# Side-chain replacements in an antibody Fv directed at ferredoxin

The target was a ferredoxin from the Terrabacteria group.

Target sequence: MGDDRQSSTGRFRLWIDDACITACQCVLIDPELFGFDDDGVTVVLVDEVPGDKLPSASAAVDNCPIGAIHLDPTPHV

Starting Fv, numbered sequentially along each chain: VH: QVQLVQSGAEVKKPGSSVKVSCKASGGSFNNEVFIWVRQAPGQGLEWMGRIIVLPGTTNYAQKFQGRVTITADKSTTTAYMELSSLRSEDTAVYYCARRLLSRSSSNRQDWGQGTLVTVSS VL: DIQMTQSPSTLSASVGDRVTITCRASQSIYDLLAWYQQKPGKAPKLLIYKASDLQSGVPSRFSGSGSGTEFTLTISSLQPDDFATYYCQQYFGDPDTFGQGTKLEIK

Here is the predicted structure of the unmutated complex.
């Protein structure tokens, strides 16, 4: 299956949807991409995923037990 | 130099509990993960559980679920691991380790010196 | 839980030898694997993280490779200080898991 996350030419946005709980493994996977706000809620730390971080972002998407972490090509807006 | 200092060795009877402390220095504490690992004599490393300090969330290996409690005290920058219903198979050196969750840091990791817990009648 | 299997369990080698230790995961862990060295009576020491990234202060004769399910630790020219037990650890899954260890002994 072709996954846009695998493209070396694309720009990618990482985000966490409203279904998110305080799932913490993504911060352990890559603390440069994921962190916590003041309330301990997991947040994304970058506007755009650096190319060398795409494997870490993909790992976090695949690890999330509720599918709340998303990695998408940059929106055209 | 040593940034994690654990409590001293303990001798315990079967059926009792032990609580090992891990005093941290030189870090932010809140932006850290504390991991507990044990090692029985002549055996390998066994992951027990961890606490992510800021949200206060824990996870435990299934083997220890129901017997282990990991906590963190922000006011004293100390992590704790308590293991209950001790048996002779729990004789081991217990290590704490911390991992920094900094956005700009390399993968820095510190280990405590280990705490020998001996369970015997 | 993700099972980590190391081979060999024991490895005998001489100073100057090139040695390779293998670690296999029961499922893909991407590159989220660490290697540790442990000497008797001491806490483990992190050598490599993210499968191939050398921790600061670790000699360049240590290297790691692999992704997915199969990983290797290589010591290119064994030194007397390298006789120790080596563990792999995955940190993709929660909980983390260690391999059972590889004891590297002087021949």
């Amino acid at each position: 299956m072709g996954d846009d996350r695998q493209s070396s030419t694309g720009r990618f946005r990482l985000w966490i949807d409203d279904a998110c709980i305080t799932a913490c493994q993504c911060v352990l996977i890559d603390p440069e991409l994921f962190g916590f706000d003041d309330d301990g809620v997991t947040v994304v730390l970058v506007d755009e995923v650096p190319g060398d971080k795409l494997p870490s972002a993909s790992a976090a998407v695949d690890n999330c037990p509720i599918g709340a972490i998303h990695l998408d090509p940059t929106p055209h807006v | 130099q040593v940034q994690l200092v654990q409590s001293g060795a303990e001798v315990k009877k079967p059926g009792s509990s032990v609580k090992v402390s891990c005093k941290a220095s030189g870090g932010s504490f809140n932006n850290e993960v504390f991991i507990w690992v044990r090692q029985a004599p002549g055996q390998g490393l066994e992951w027990m559980g961890r606490i992510i300090v800021l949200p206060g969330t824990t996870n435990y290996a299934q083997k220890f679920q129901g017997r282990v409690t990991i906590t963190a005290d922000k006011s004293t920058t100390t992590a704790y691991m308590e293991l209950s219903s001790l048996r002779s198979e729990d004789t081991a050196v217990y290590y704490c380790a911390r991992r920094l969750l900094s956005r700009s840091s390399s993968n820095r990791q510190d280990w405590g010196q280990g705490t020998l817990v001996t369970v015997s009648s | 839980d993700i099972q980590m299997t190391q081979s060999p369990s024991t490895l005998s080698a001489s100073v100057g030898d090139r040695v390779t230790i293998t670690c296999r995961a029961s499922q893909s862990i991407y590159d989220l694997l660490a290697w540790y060295q442990q000497k008797p009576g001491k806490a483990p020491k992190l050598l490599i993280y993210k499968a191939s990234d050398l921790q600061s202060g670790v000699p360049s004769r240590f290297s790691g490779s692999g992704s997915g399910t199969e990983f290797t630790l290589t010591i290119s020219s064994l030194q007397p200080d390298d006789f120790a037990t080596y563990y792999c650890q995955q940190y993709f899954g929660d909980p983390d898991t260690f391999g059972q260890g590889t004891k590297l002994e002087i021949k």

All structures, and all judgments of whether binding rose, fell or held, were computed rather than measured.

## 1. Light position 32

Replacing light leucine 32 with serine had a favorable predicted effect on binding. Leucine had rested against target Ile29, whereas serine only grazed Ile29 and Ala59. Light Tyr91 now packed against target Ile29, suggesting that the smaller residue made room for the ring. This candidate became the working design.

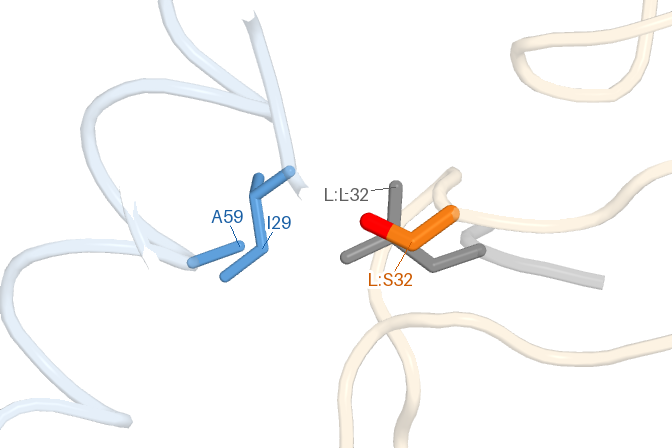
Light leucine 32 to serine beside target Ile29 and Ala59, with the old side chain gray, the new orange and the target residues blue. Throughout, dashed lines are the polar contacts of just the one model drawn; the text follows the consensus of the predictions, so the two can differ.

## 2. Heavy positions 99 and 106

In the candidate carrying heavy arginine 99 to isoleucine and serine 106 to alanine, the modelled interaction was preserved. Arg99's hydrogen bond to the target Leu28 backbone was lost, as were Ser106's contacts with target Pro31 and Glu32. New hydrogen bonds from heavy Arg50 and light Asp96 to target Gln25 may have compensated. Neither replacement was kept.

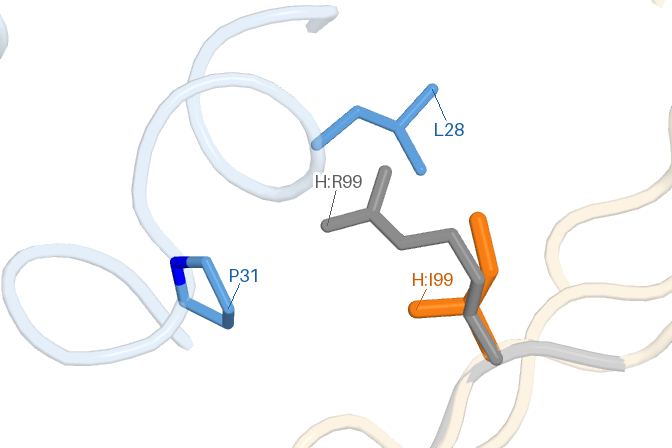
Heavy arginine 99 to isoleucine, with target Leu28 and Pro31.

## 3. Heavy position 32

Changing heavy glutamate 32 to aspartate left the predicted hold neither tighter nor looser. Neither acid made a persistent contact with the target, and glutamate was retained.

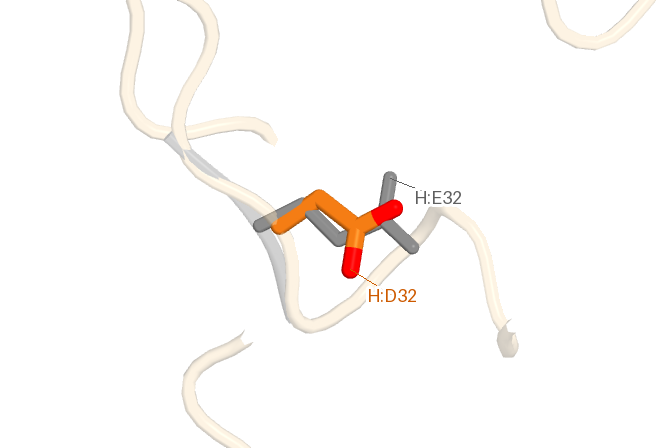
Heavy glutamate 32 to aspartate, with no target residue near enough to draw.

## 4. Light positions 30 and 91

With light tyrosine 30 to phenylalanine and tyrosine 91 to asparagine present, the hold was expected to loosen greatly. Tyr30 had lain across target Ser58, Ala59 and Asp62, hydrogen-bonding to the last. Tyr91 had covered target Ile29 and bonded to Gln25 through its own backbone. The candidate could not be placed reliably, leaving its contacts unknown, and was discarded.

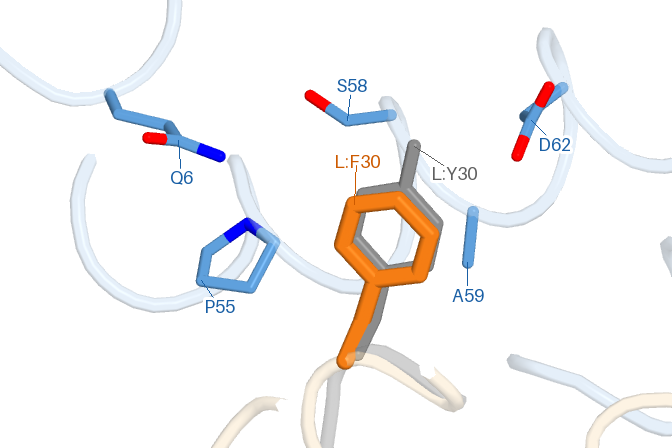
Light tyrosine 30 to phenylalanine, overlaid on the earlier pose near target Ser58, Ala59 and Asp62.

## 5. Light position 31

Following the change of light aspartate 31 to arginine, the Fv was predicted to bind far more weakly. Aspartate had sat against target Pro55, and no dependable arrangement emerged for arginine. A long, positive side chain may have fitted poorly against this helix, which also carried target Lys53. Aspartate stayed.

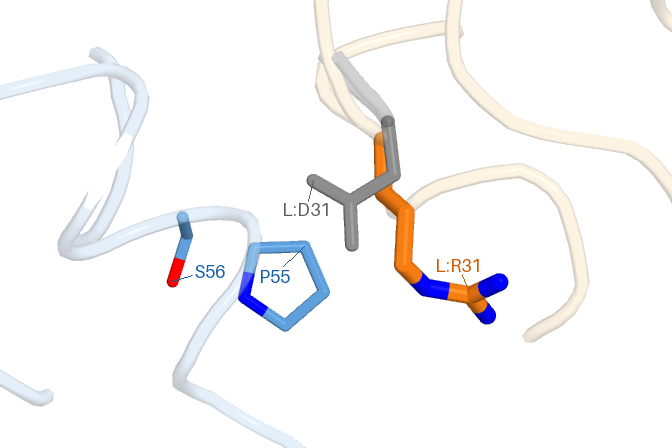
Light aspartate 31 to arginine, overlaid on the earlier pose near target Pro55 and Ser56.

## 6. Light positions 93 and 95

The computed effect of light glycine 93 to serine with proline 95 to arginine was favorable. Position 93 kept its backbone hydrogen bond to target Gln25, and neither residue at 95 engaged the target steadily. The benefit may have been indirect: although some contacts lapsed, heavy Arg50 gained a hydrogen bond to target Gln25, heavy Leu101 reached target Phe36, and light Lys50 formed a salt bridge with target Asp30. Both replacements entered the working design, their separate contributions unresolved.

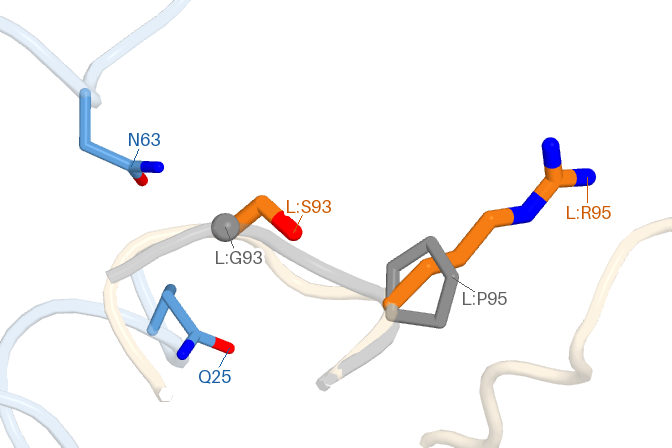
Light glycine 93 to serine and proline 95 to arginine, with target Gln25 and Asn63.

## 7. Heavy positions 99 and 103

In the candidate combining heavy arginine 99 to isoleucine and arginine 103 to proline, the predicted interaction was maintained. Position 99 lost its hydrogen bond and packing with target Leu28, while position 103 exchanged packing on target Leu45 for glancing contact with Pro31, Glu32 and Leu45. Neither arginine appeared essential, but the pair was not adopted.

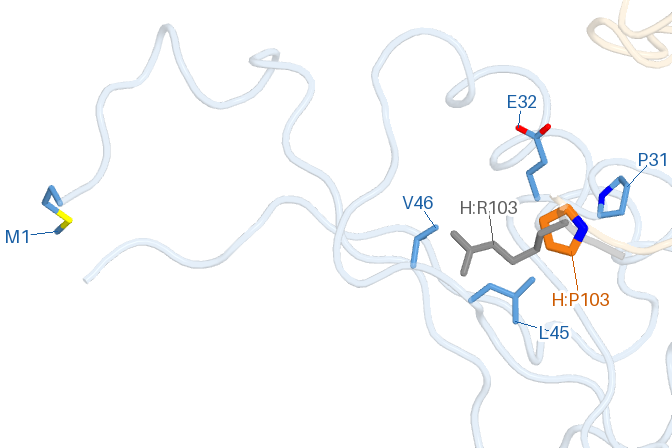
Heavy arginine 103 to proline, with target Pro31, Glu32 and Leu45.

## 8. Heavy position 100

Changing heavy leucine 100 to glycine left the modelled grip much the same. Neither residue had a stable target contact, and new packing of heavy Leu101 on target Leu28 brought no evident advantage. Leucine was kept.

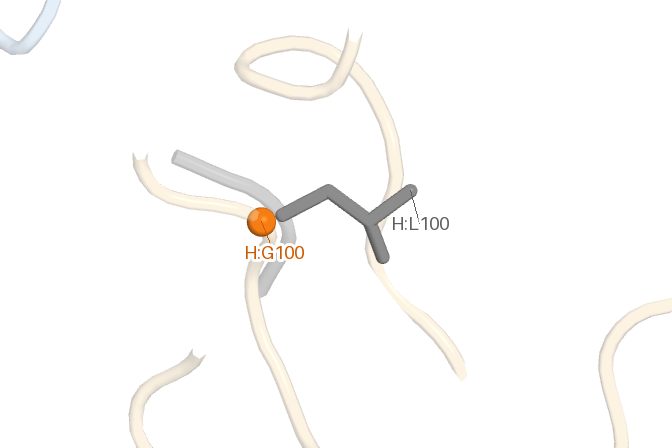
Heavy leucine 100 to glycine, with no target residue close enough to show.

## 9. Heavy position 103 and light position 91

Given heavy arginine 103 to lysine and light tyrosine 91 to proline, the hold was expected to slacken sharply. Lysine only brushed target Leu45, where arginine had packed. Proline preserved the backbone bond to target Gln25 but gave up target Ile29, and light Phe92 no longer packed against target Asp62. Losing the ring's nonpolar cover was a plausible cause, though it was not tested alone. Both replacements were dropped.

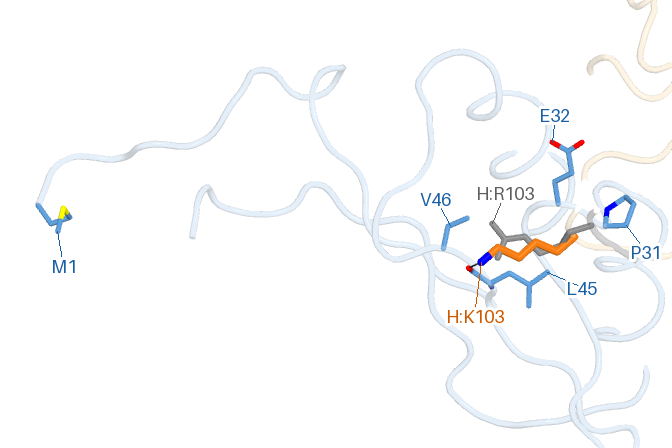
Heavy arginine 103 to lysine, with target Pro31, Glu32 and Leu45.

## 10. Heavy position 55 and light position 30

After heavy proline 55 to tryptophan and light tyrosine 30 to threonine, predicted binding was much weaker. Proline had fitted against target Cys24 and Phe36, and tyrosine against the target helix at Ser58, Ala59 and Asp62. Crowding at the first site or lost coverage at the second could have been responsible, but no trustworthy model distinguished them. The working design stood.

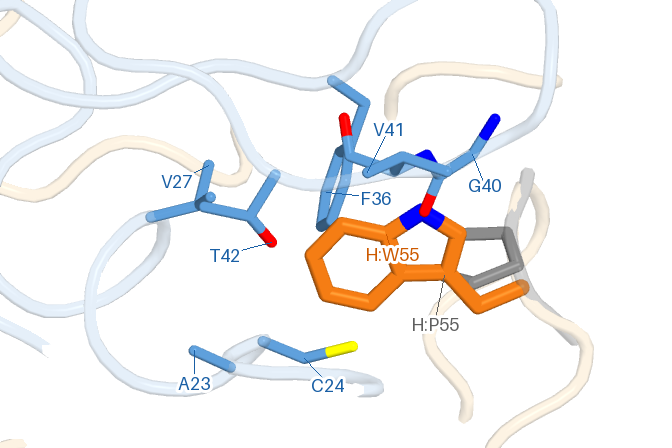
Heavy proline 55 to tryptophan, overlaid on the earlier pose near target Cys24, Phe36 and Gly40.

## 11. Light position 30

On its own, light tyrosine 30 to phenylalanine had essentially no computed effect on binding. The ring still lay on target Ser58, Ala59 and Asp62 without the hydrogen bond, so the hydroxyl seemed dispensable. This pointed to light Asn91, alone or in combination, as the liability in candidate 4. Tyrosine was retained.

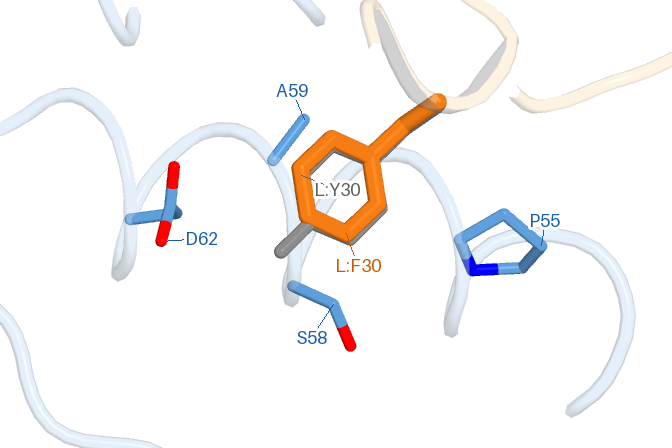
Light tyrosine 30 to phenylalanine, with target Pro55, Ser58, Ala59 and Asp62.

## 12. Heavy position 57 and light position 94

In the candidate with heavy threonine 57 to asparagine and light aspartate 94 to glutamate, the modelled interaction was about as strong as before. Asparagine met target Cys24 as threonine had. The longer glutamate packed more fully on target Gln25, while light Lys50 lost its salt bridge to target Asp30. Neither replacement was carried forward.

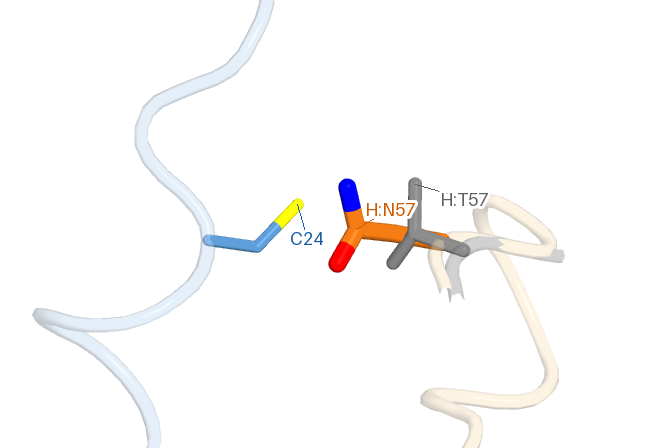
Heavy threonine 57 to asparagine, with target Cys24.

## 13. Heavy position 99 and light position 30

Changing heavy arginine 99 to threonine and light tyrosine 30 to asparagine made the predicted hold far looser. The complex was too uncertain to show what became of their respective contacts with target Leu28 and the helix around target Ala59. Since earlier candidates had tolerated losing Arg99, the missing ring was the likelier cause, although threonine could have contributed. The pair was rejected.

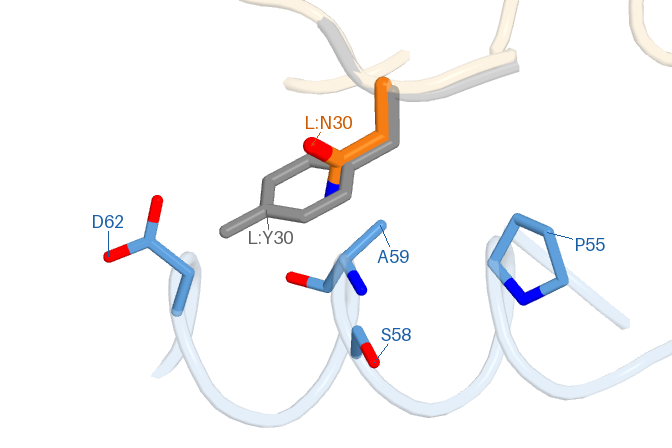
Light tyrosine 30 to asparagine, overlaid on the earlier pose near target Ser58, Ala59 and Asp62.

## 14. Heavy position 101 and light position 91

With heavy leucine 101 to valine and light tyrosine 91 to phenylalanine in place, the grip was expected to loosen. Leucine had spanned target Val27, Pro31 and Phe36, whereas the shorter valine reached only Val27. Phenylalanine kept tyrosine's contacts, but light Asp31 lost its packing on target Pro55. Either replacement might have accounted for the decline, and neither was kept.

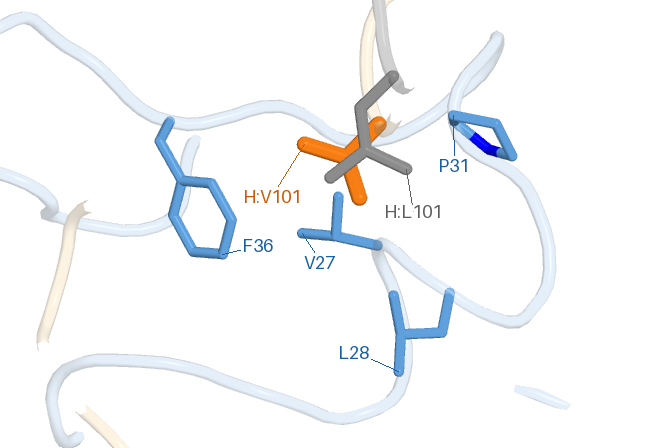
Heavy leucine 101 to valine, with target Val27, Leu28, Pro31 and Phe36.

## 15. Light positions 30 and 91

Following light tyrosine 30 to asparagine and tyrosine 91 to histidine, the Fv was computed to bind much more weakly. Smaller, more polar residues presumably covered target Ala59 and Ile29 less well than the tyrosines had, though no reliable structure confirmed this. Both tyrosines remained.

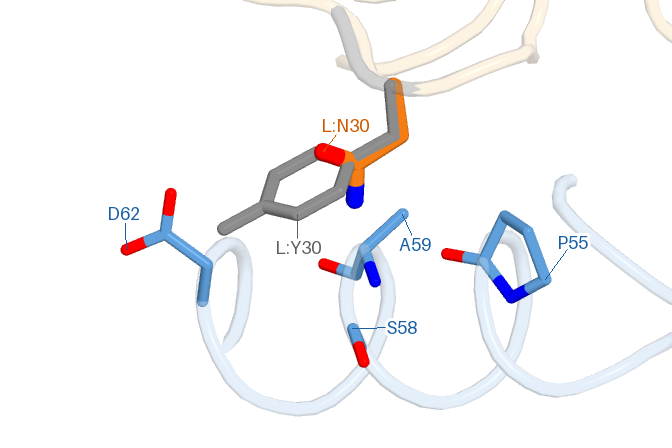
Light tyrosine 30 to asparagine, superimposed on the earlier pose beside target Pro55, Ser58, Ala59 and Asp62.

## 16. Light positions 31 and 91

The predicted effect of light aspartate 31 to serine with tyrosine 91 to phenylalanine was unfavorable. Serine scarcely reached target Pro55, where aspartate had packed, and light Lys50 lost a hydrogen bond to target Ser56. Phenylalanine again preserved the contacts with target Gln25 and Ile29. Its presence in two poorer candidates hinted at a role for the hydroxyl that the contacts did not explain. The pair was set aside.

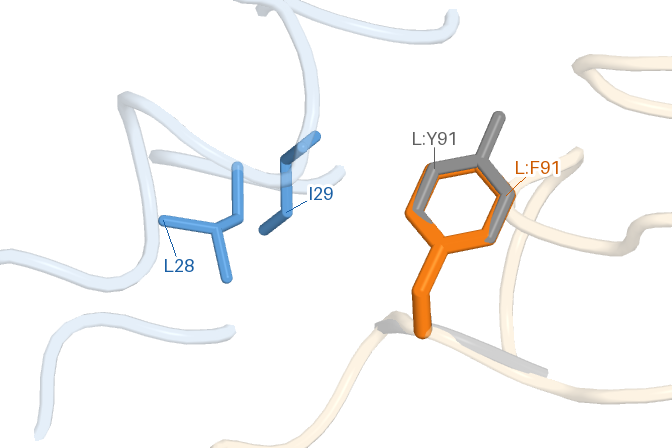
Light tyrosine 91 to phenylalanine, with target Leu28 and Ile29.

## 17. Heavy position 103 and light position 50

In the candidate bearing heavy arginine 103 to proline and light lysine 50 to arginine, the modelled interaction was strengthened. Lysine had engaged target Asp30 and Ser56. Arginine, whose guanidinium can donate several hydrogen bonds, instead formed a salt bridge with target Asp52 and bonded to its backbone, despite remaining near the positive target Lys53. Light Asp31 gained a hydrogen bond to target Ser56, and heavy Leu101 packed against target Leu28.

Proline only skimmed target Pro31, Glu32 and Leu45, as in the neutral candidate 7. Light Arg50 thus offered a plausible explanation, but was never tested alone. Both replacements joined the working design.

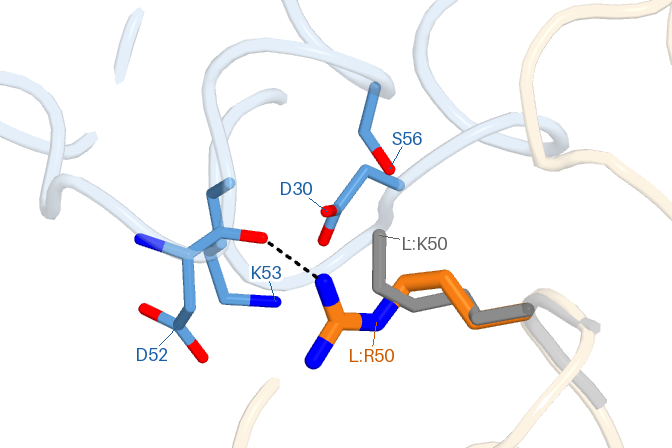
Light lysine 50 to arginine, with target Asp30, Asp52, Lys53 and Ser56.

## 18. Heavy position 106

Changing heavy serine 106 to alanine neither tightened nor loosened the predicted hold. Alanine rested on target Pro31, whereas serine had no lasting contact in this working design. The added packing apparently counted for little, and serine stayed.

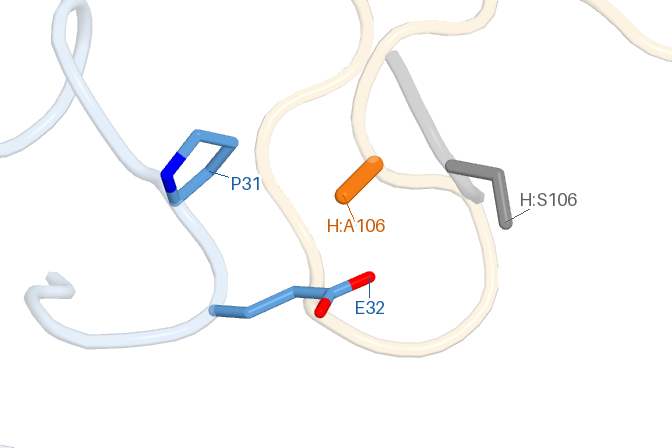
Heavy serine 106 to alanine, with target Pro31 and Glu32.

## What the predictions favored

Candidate 17 was the best design overall, combining light Ser32, Arg50, Ser93 and Arg95 with heavy Pro103. It was predicted to bind far better than the starting Fv, with moderate confidence in the modelled interface.

Final sequence: VH: QVQLVQSGAEVKKPGSSVKVSCKASGGSFNNEVFIWVRQAPGQGLEWMGRIIVLPGTTNYAQKFQGRVTITADKSTTTAYMELSSLRSEDTAVYYCARRLLSPSSSNRQDWGQGTLVTVSS VL: DIQMTQSPSTLSASVGDRVTITCRASQSIYDSLAWYQQKPGKAPKLLIYRASDLQSGVPSRFSGSGSGTEFTLTISSLQPDDFATYYCQQYFSDRDTFGQGTKLEIK

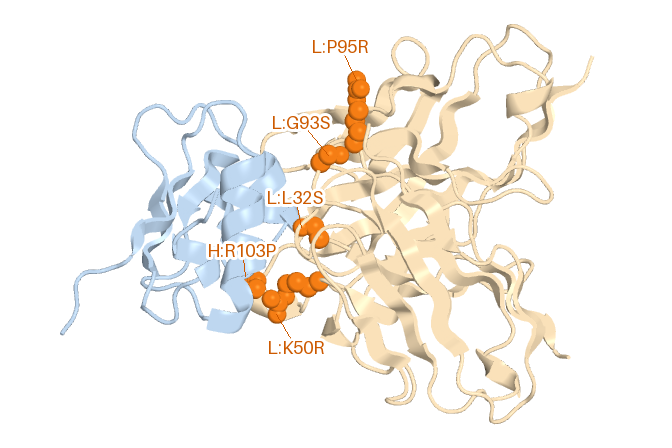
The final complex, with the target pale blue, the Fv pale orange and side chains differing from the start as orange spheres.

The predictions favored aromatic cover for the target's helices. Light position 30 accepted tyrosine or phenylalanine over target Ser58, Ala59 and Asp62, alongside light Phe92. Light position 91 fared best as tyrosine against target Ile29, with a small serine at light 32 apparently leaving it room. The preferred polar arrangement placed light Arg50 at target Asp52 and light Asp31 at target Pro55 and Ser56, while heavy Arg50 and the backbones of light 91 and 93 bonded to target Gln25.

On the heavy chain, the favored design used nonpolar Ile52, Pro55 and Leu101 to cover target Cys24, Val27, Leu28 and Phe36. Heavy positions 32, 100 and 106 tolerated the replacements tried without benefit.

The predictions argued most directly against arginine at light 31. They also disfavored small polar residues at light 30, every tested departure from light Tyr91, tryptophan at heavy 55 and valine at heavy 101, although each of these was examined only alongside another replacement.